A leucine in an exposed loop, next to a proline, was the most distinctive residue of this site: the starting nanobody surrounded it with side chains from its framework and all three CDR loops. The target was the transcription elongation factor GreA/GreB C-terminal domain-containing protein of Paenibacillus montanisoli. All structures and binding effects described here were computed, and none is an experimental observation.

Target sequence: MCFMISIEKIWEFTIIVSNINETTLHSTVLIGSRVKLRYEDDDSCESYTVVFPNEAQPELNRISFLSPIGRKLLLSKVMQSHELDIPLGVIKINIEGIQFGG

Starting nanobody: QVQLQESGGGLVQAGDSLRLSCTTSGSTFGIRATGWFRQAPGEEREFGASISRGGRTNYADSVKGRFTISRDNAKNTVYLQMNSLKAEDTAVYYCAAFLAGLTASISDSLYWGQGTQVTVSS

The two are predicted to dock like this:
């Protein structure tokens, strides 16, 4: 299941990249985007940069698009919400901002 | 990286209480939830209780009302207060933490302690 979902997101990412313009760069989470999100459990906000796995630096909030949170973020739009089921419960996030390159 | 160290296990009699501690060290960025699992001999590891970064708690039905999970952020420690212990609570108790952003799978994003034995004699 997760692999099929990831493959579909990679395919969609390829299509979006083929048609990139300035609006797309700041409206859709791509590899290289900086994403501001809010965790519902404590209303904390975090900014993550979505990167390739070999560029991941979790202490600097550079997260792989293959990570559990990164997968949810890739190709997301502002105001989109996600739930991630983990063995410890449910993590709920809301996307509040997207900026490419920075 | 993140390390989890359990303590507080031991041998007690049915009806007794114990408090387990799970102390995190290293980089704790990205921890979104911490909790306790337990594994009795010959059985699969099962969920016991969890606490989110925001303080939301969850409990397995088998321990609800008897166990209380809490957190002291100043000490980077999560506690499991276990009251009214029963022989069926005998297990190795493992602390686990979920870290956002680290790996490709949910299971690989869980960090585990070494476990602490709790034995409840009748």
């Amino acid at each position: 299941m997760c692999f099929m979902i990831s493959i579909e997101k990679i395919w969609e990412f390829t299509i979006i990249v083929s048609n990139i313009n300035e609006t797309t760069l700041h409206s859709t989470v791509l590899i290289g985007s900086r994403v501001k999100l809010r965790y519902e459990d404590d209303d904390s906000c975090e900014s993550y940069t979505v990167v390739f796995p070999n560029e991941a630096q979790p202490e600097l909030n550079r997260i792989s698009f293959l990570s559990p949170i990164g997968r949810k973020l890739l190709l997301s739009k502002v105001m989109q919400s996600h739930e991630l089921d983990i063995p410890l419960g449910v993590i709920k996030i809301n996307i509040e901002g997207i900026q490419f390159g920075g | 990286q993140v390390q989890l160290q359990e303590s507080g296990g031991g041998l007690v009699q049915a009806g007794d209480s114990l408090r387990l501690s799970c102390t995190t060290s290293g980089s704790t960025f990205g921890i979104r939830a911490t909790g306790w699992f337990r594994q009795a001999p010959g059985e699969e590891r099962e969920f016991g209780a969890s606490i989110s970064r925001g303080g939301r708690t969850n409990y397995a039905d088998s321990v609800k009302g008897r166990f209380t999970i809490s957190r002291d952020n100043a000490k980077n420690t999560v506690y499991l207060q276990m009251n009214s212990l029963k022989a069926e609570d005998t297990a190795v108790y493992y602390c686990a933490a979920f870290l956002a952003g680290l790996t490709a799978s949910i299971s690989d994003s869980l960090y585990w302690g070494q476990g602490t034995q709790v034995t409840v004699s009748s």

Numbering runs sequentially along each chain, without an antibody scheme. That leucine, target Leu88, lay against binder Ala33, Phe37, Phe47, Ser50 and Leu110. Binder Arg32 formed salt bridges with target Asp41 and Asp42, while CDR3 covered a largely nonpolar surface including target Pro68, Ile86 and Ile91. All replacements were made in the binder, each on the current lead, initially the starting nanobody.

## Variant 1

Arg32 to Met, Ser50 to Trp and Ser52 to Ala together ranked far worse. No reliable pose emerged. The replacements removed the groups that had bonded to target Asp41, Asp42 and the Leu88 backbone, a plausible cost.

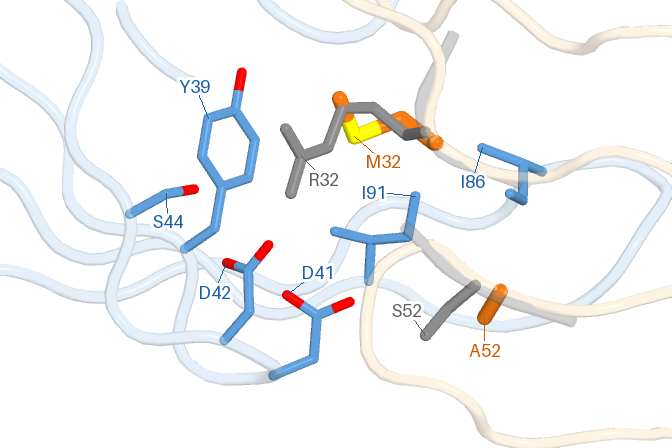
Arg32 to Met and Ser52 to Ala near target Asp41 and Asp42, with old side chains gray, new ones orange and target residues blue. Only one of the repeated predictions is pictured each time, with dashes for its possible hydrogen bonds; the text counts only contacts that most of the models share.

## Variant 2

With Phe29 to Asn, Ser50 to Arg and Ala104 to Met, predicted binding was much weaker. CDR2's Arg50 kept the hydrogen bond to the target Leu88 backbone, and CDR3's Met104 reached target Leu66. However, framework Phe47 lost Leu88, perhaps crowded by the long arginine. Asn29 made no lasting contact.

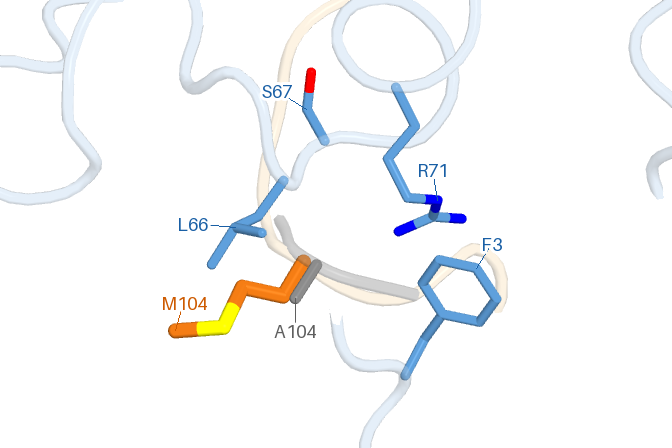
Ala104 to Met near target Leu66 and Arg71.

## Variant 3

Arg32 to Ile, Ala96 to Arg and Leu102 to Ile ranked far below the lead. The complex could not be modelled with confidence. Isoleucine could not reproduce the salt bridges of Arg32 in CDR1, and Arg96 put a bulky charge where alanine had grazed target Leu88; either may have hurt.

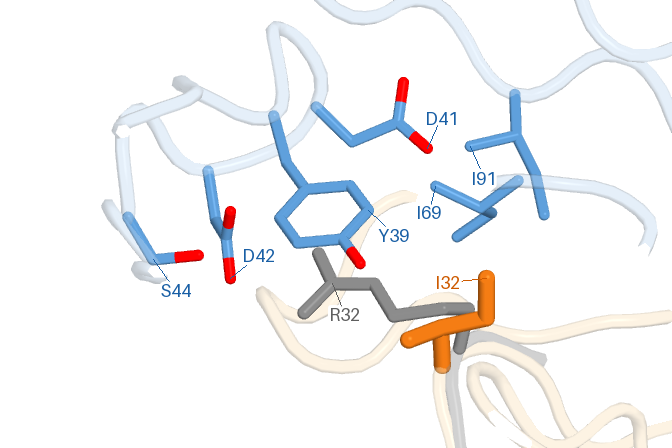
Arg32 to Ile near target Tyr39, Asp41 and Asp42.

## Variant 4

The combination of Arg32 to Phe, Ser50 to Tyr and Gly101 to Pro was predicted to bind far more weakly. Its placement was again uncertain. Rings replaced two polar contact residues, and proline restricted the CDR3 backbone, leaving several possible causes.

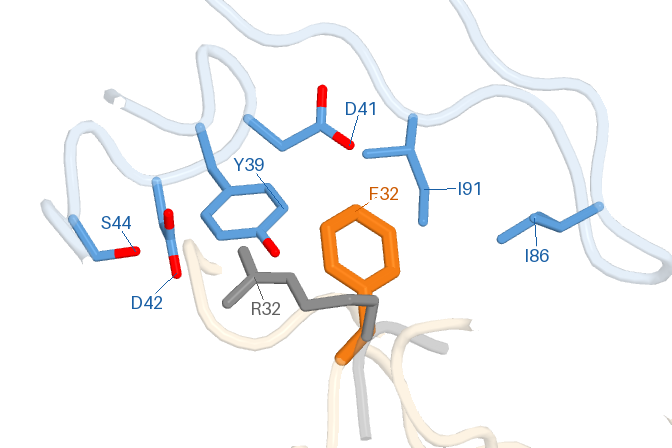
Arg32 to Phe near target Tyr39, Asp41, Asp42 and Ile91.

## Variant 5

Ala104 to Gly, Ser109 to Val and Leu110 to Ile, all in CDR3, ranked much worse. Gly104 lost the backbone hydrogen bond to target Arg71, Val109 lay clear of the target, and Ile110 kept target Pro87 but not Leu88. Binder Phe98 and Ile106 also shed nonpolar contacts, suggesting a loosened loop.

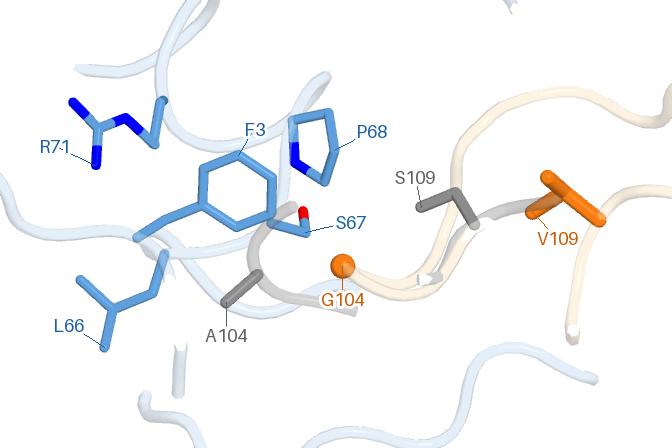
Ala104 to Gly and Ser109 to Val near target Pro68 and Arg71.

## Variant 6

Ala104 to Leu, Ile106 to His and Ser109 to Asn ranked better and became the current lead. Leu104 traded the hydrogen bond to target Arg71 for nonpolar contact with Leu66, and Asn109 settled against target Pro68. Yet His106 kept none of isoleucine's contacts with target Pro68, Leu84, Ile86 and Pro87, so the contacts did not readily explain the gain.

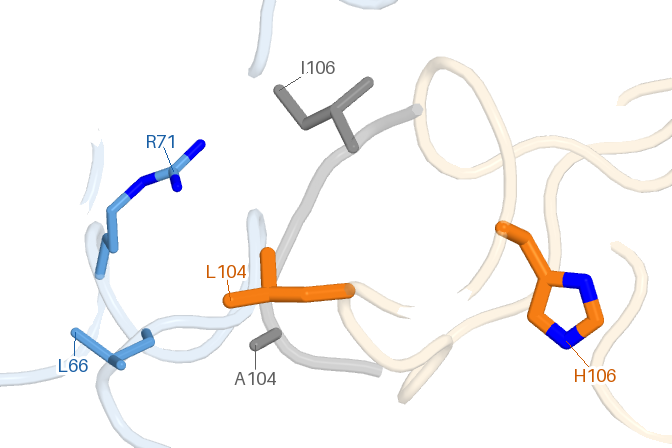
Ile106 to His and Ala104 to Leu with target Leu66 and Arg71, the old binder superposed on the new pose.

## Variant 7

Ser50 to Ala, Asp108 to Phe and Leu110 to Tyr gave much weaker predicted binding. Ala50 still touched target Leu88 but lacked the hydroxyl to bond with its backbone, a possible cause. Tyr110 covered target Pro87 and Leu88 as leucine had, and Phe108 found no partner.

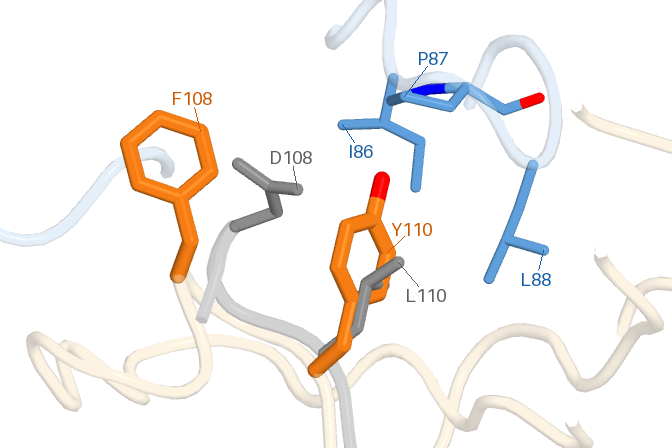
Leu110 to Tyr and Asp108 to Phe near target Ile86, Pro87 and Leu88.

## Variant 8

Arg56 to Glu, Ala100 to Arg and Leu104 to Ile left the ranking essentially unchanged, and the lead was retained. Arg100 gained a salt bridge with target Glu46, and Ile104 held target Leu66. Against this, Glu56 brought a like charge beside target Asp41, and binder Leu110 lost target Leu88. Gains and losses may have cancelled.

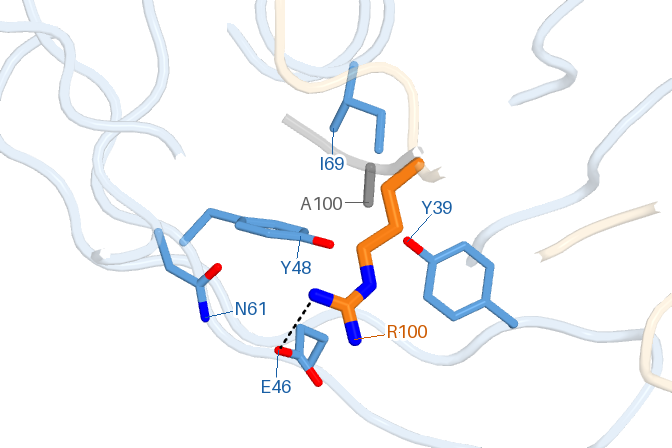
Ala100 to Arg near target Tyr39, Glu46 and Tyr48.

## Variant 9

After Arg32 to Thr, Arg53 to Gly and Asn109 to Asp, the design ranked far worse. Both arginines' salt bridges to the target's Asp41–Asp42 pair vanished, with Thr32 retaining only target Tyr39. Asp109 drew back from target Pro68. Removing positive charge opposite an acidic loop was the likeliest penalty.

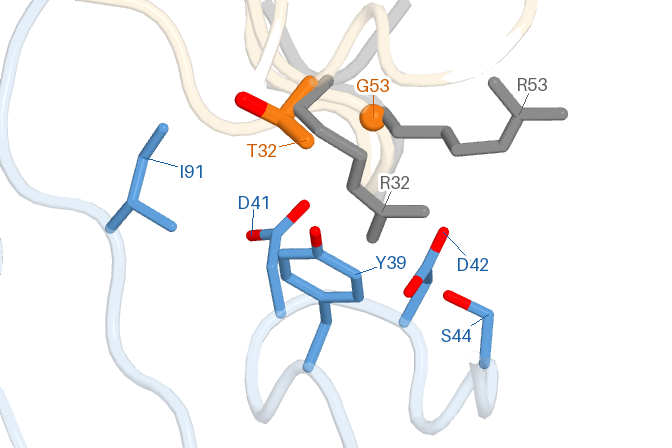
Arg32 to Thr and Arg53 to Gly near target Asp41, Asp42 and Ser44.

## Variant 10

Gly35 to Trp, Ser50 to Leu and Arg53 to His were predicted to weaken binding greatly. Trp35 reached target Ile86 and Pro87, but binder positions 33, 37, 50 and 110 all lost target Leu88, as though the indole had displaced it. His53 kept neither of arginine's bonds to target Asp41 and Asp42.

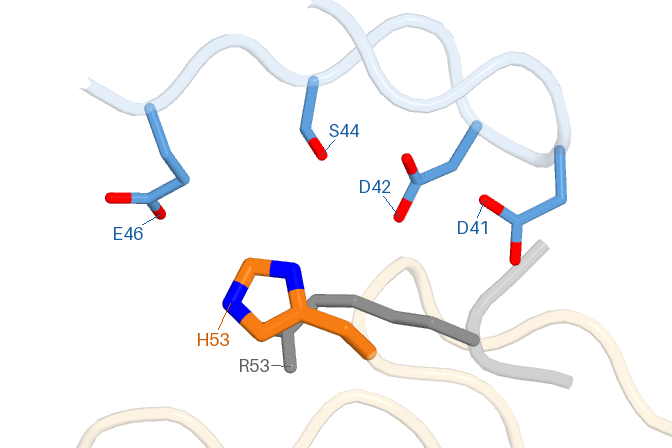
Arg53 to His near target Asp41, Asp42, Ser44 and Glu46.

## Variant 11

A design with Ala33 to Tyr, Leu102 to Gly and Leu110 to Met was predicted to bind more tightly, and took over as lead. Where CDR1's alanine had touched only target Leu88, Tyr33 also spanned Ile86, Gly89 and Ile91 and hydrogen-bonded to the Val90 backbone. Met110 preserved leucine's contacts, and position 102 remained marginal. Tyrosine, a broad ring with a polar tip, therefore seemed the main contributor, though it was not tested alone.

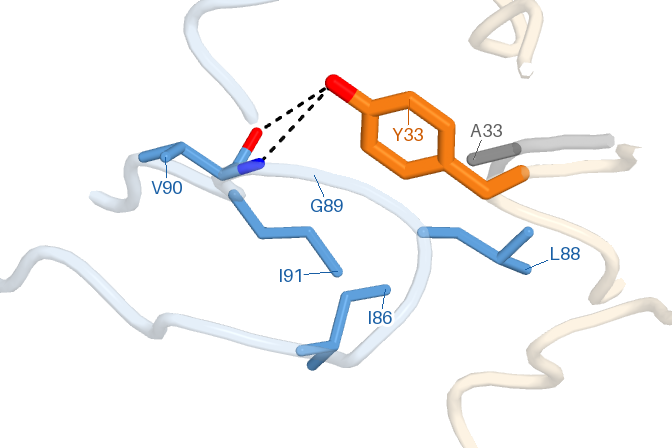
Ala33 to Tyr against target Ile86, Leu88, Gly89, Val90 and Ile91.

## Variant 12

Tyr33 to Ala, Gly102 to Leu and Leu104 to Ala, each restoring a starting residue, ranked worse. Position 33 shrank back to target Leu88 alone, Leu102 stayed peripheral, and Ala104 touched target Leu66 where leucine had lately met Pro53. This supported the tyrosine's importance without isolating it.

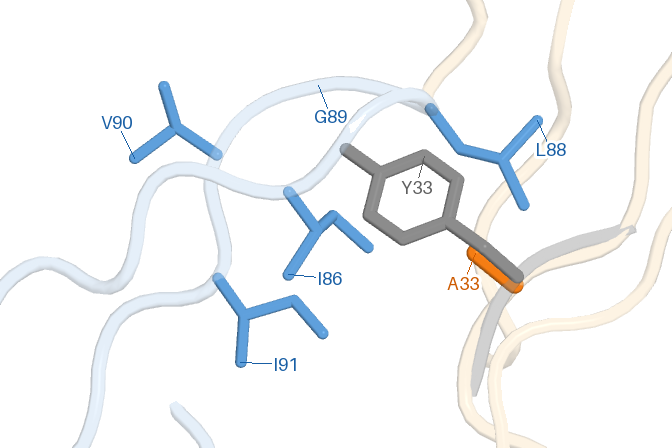
Tyr33 to Ala beside target Ile86, Leu88, Val90 and Ile91.

## Variant 13

Predicted binding fell steeply with Gly54 to Ile, Leu104 to Met and Asp108 to Pro. Ile54 touched target Asp42, but binder residues 52, 53 and 54 all lost their hydrogen bonds to Asp41. A branched side chain may have distorted this CDR2 turn. Neither Met104 nor Pro108 engaged the target consistently.

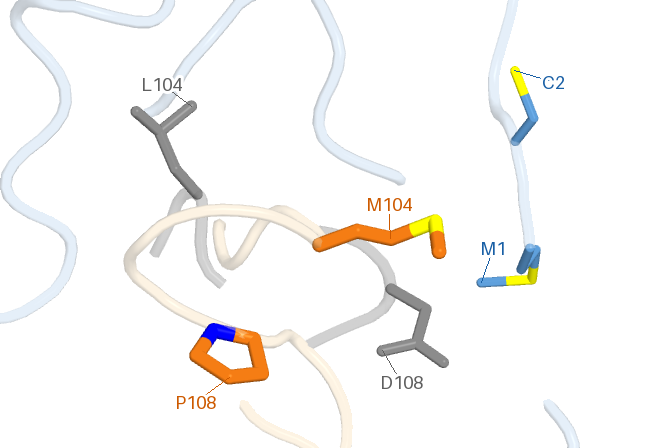
Leu104 to Met and Asp108 to Pro with target Met1 and Cys2, the old binder superposed on the new pose.

## Variant 14

Tyr33 to Asp, Ala97 to Met and Met110 to Phe ranked far worse. Asp33 retained only target Ile91, offering a carboxylate to a nonpolar patch, and neighbouring Arg32 lost target Tyr39, Asp42 and Ser44. Met97 made no stable contact. Phe110 added target Ile86 and Arg53 paired with target Glu46, evidently without compensating.

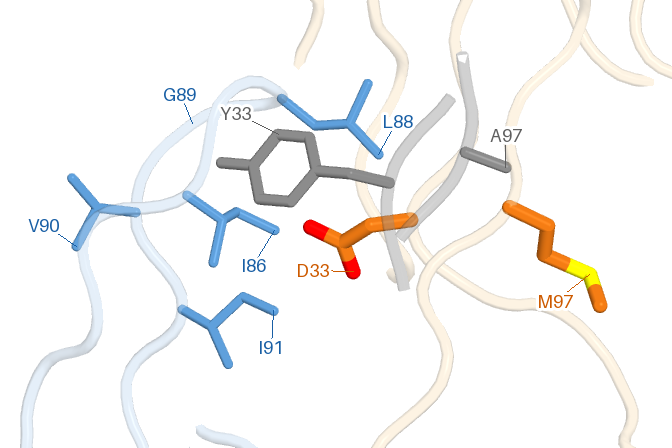
Tyr33 to Asp and Ala97 to Met near target Ile86, Leu88 and Ile91.

## Variant 15

The design carrying Tyr33 to Phe, Gly54 to Ser and Phe98 to Gly was predicted to bind more weakly. Phe33 kept the nonpolar contacts but not the hydrogen bond to target Val90, while Ser54 added one to target Asp41. Gly98 gave up the ring that had covered target Pro68, Ile86 and Ile91, and the pose shifted. Either the lost hydroxyl or the lost ring could have been responsible.

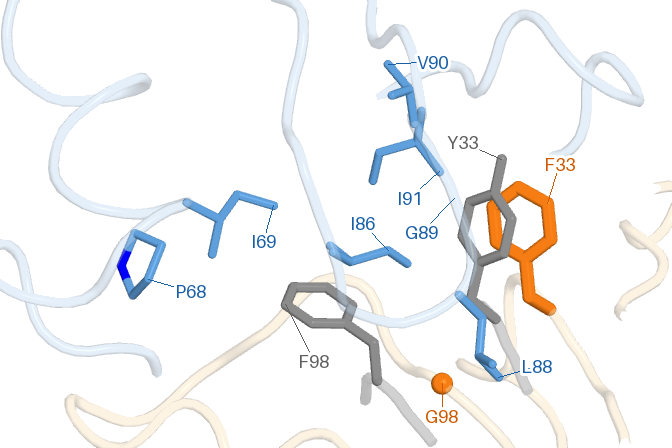
Tyr33 to Phe and Phe98 to Gly near target Pro68, Ile86, Val90 and Ile91.

## Variant 16

Gly30 to Arg, Phe98 to Tyr and Ala100 to Pro ranked better and were carried forward. Unlike glycine, Arg30 reached the target, bonding to the Pro58 backbone and lying along Glu59. Tyr98 kept target Ile86 and Ile91, though not Pro68, and Pro100 turned a glancing contact with target Ile69 into a firm one. Binder Asn58 and Thr103 gained hydrogen bonds to the target backbone at Leu88 and Ser67, respectively. Proline may have steadied CDR3, but the credit could not be divided.

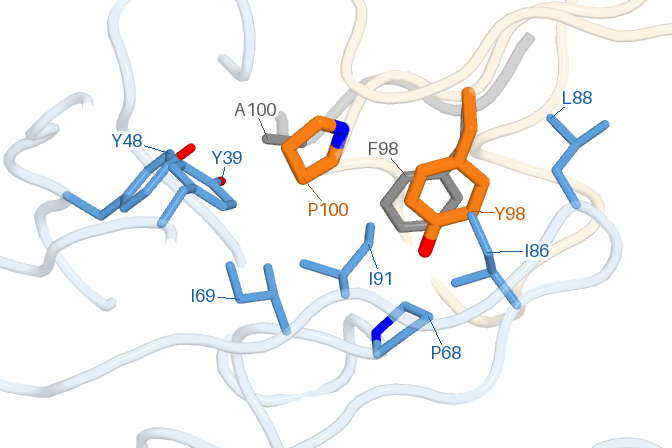
Phe98 to Tyr and Ala100 to Pro near target Ile69, Ile86 and Ile91.

## Variant 17

Ser52 to Lys, Ala97 to Arg and Met110 to Tyr made predicted binding much weaker. Lys52 exchanged serine's hydrogen bond to target Asp41 for one to the Val90 backbone, Arg97 found no partner, and Tyr110 merely matched methionine's contacts. Binder Asn58 lost its bond to target Leu88, suggesting that the added bulk disturbed the fit.

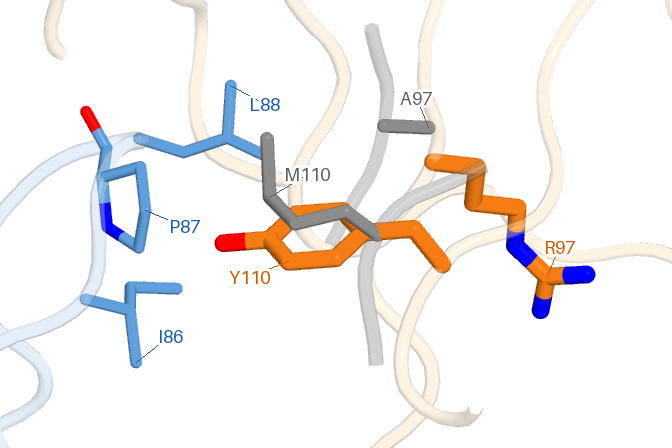
Met110 to Tyr and Ala97 to Arg near target Ile86, Pro87 and Leu88.

## Variant 18

Gly35 to Leu, Gly101 to Asn and Asn109 to Leu ranked much worse. Leu35 pressed against target Leu88, which glycine had only brushed, but the binder moved and Tyr33 lost its bond to target Val90. Asn101 and Leu109 offered little contact. As with tryptophan, a side chain at 35 may have taken space that the target's leucine needed.

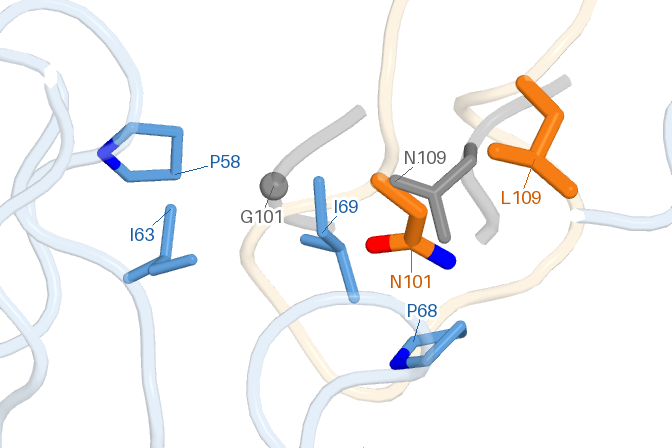
Gly101 to Asn and Asn109 to Leu near target Pro68 and Ile69.

## Variant 19

With Arg32 to Phe, Tyr33 to His and Thr103 to Ser, the nanobody was predicted to bind far more weakly. Phe32 preserved contact with target Tyr39 and Ile91 but could not bond to Asp42 or Ser44. The smaller His33 lost target Gly89, Val90 and Ile91, and Ser103 lost the backbone bond to target Ser67. These polar losses plausibly added up.

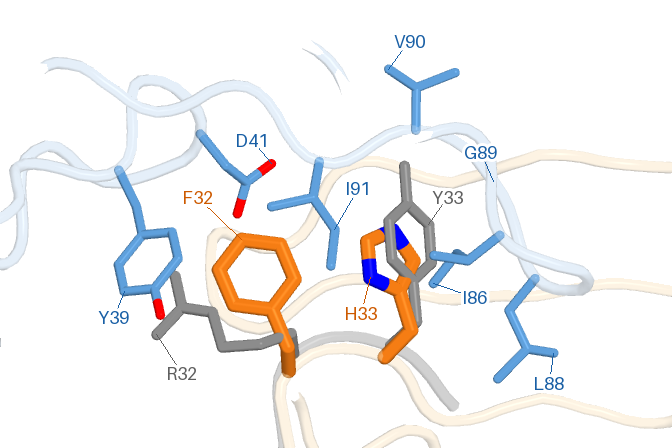
Tyr33 to His and Arg32 to Phe near target Tyr39, Asp41, Leu88 and Ile91.

## What the target wants

The best design was variant 16, which included the replacements of variants 6 and 11. It ranked far better than the start, with a confidently predicted interface. In this model binder His106 did engage the target, touching Pro68, Ile86 and Pro87 and bonding to the Asp85 backbone.

Final nanobody: QVQLQESGGGLVQAGDSLRLSCTTSGSTFRIRYTGWFRQAPGEEREFGASISRGGRTNYADSVKGRFTISRDNAKNTVYLQMNSLKAEDTAVYYCAAYLPGGTLSHSDNMYWGQGTQVTVSS

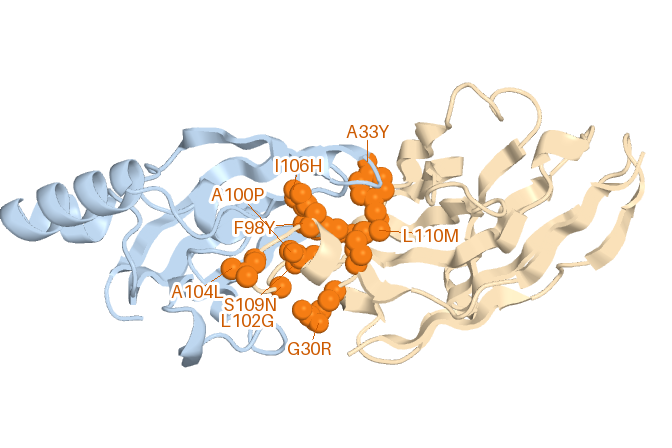
The final complex, with the target pale blue, the binder pale orange and side chains differing from the start as orange spheres.

Because replacements always came in threes, the preferences at single positions remained inferences. The predictions favored enclosing target Leu88 with binder Phe37, Phe47 and a methionine or leucine at 110, leaving room with Gly35 and bonding to its backbone with Ser50. Target Ile86 and Ile91 suited aromatic rings at binder positions 33 and 98, with tyrosine at 33 also reaching the Val90 backbone. The target's Asp41–Asp42 loop called for binder Arg32 and Arg53 and a compact turn with Ser52 and Gly54. At the margins, the best model placed binder Arg30 beside target Glu59, Pro100 on target Ile69 and Leu104 on target Leu66.

The predictions argued against replacing Arg32 or Ser50, enlarging positions 35 or 97, and putting a ring at 110: every variant that did so ranked far worse, even when it gained new contacts.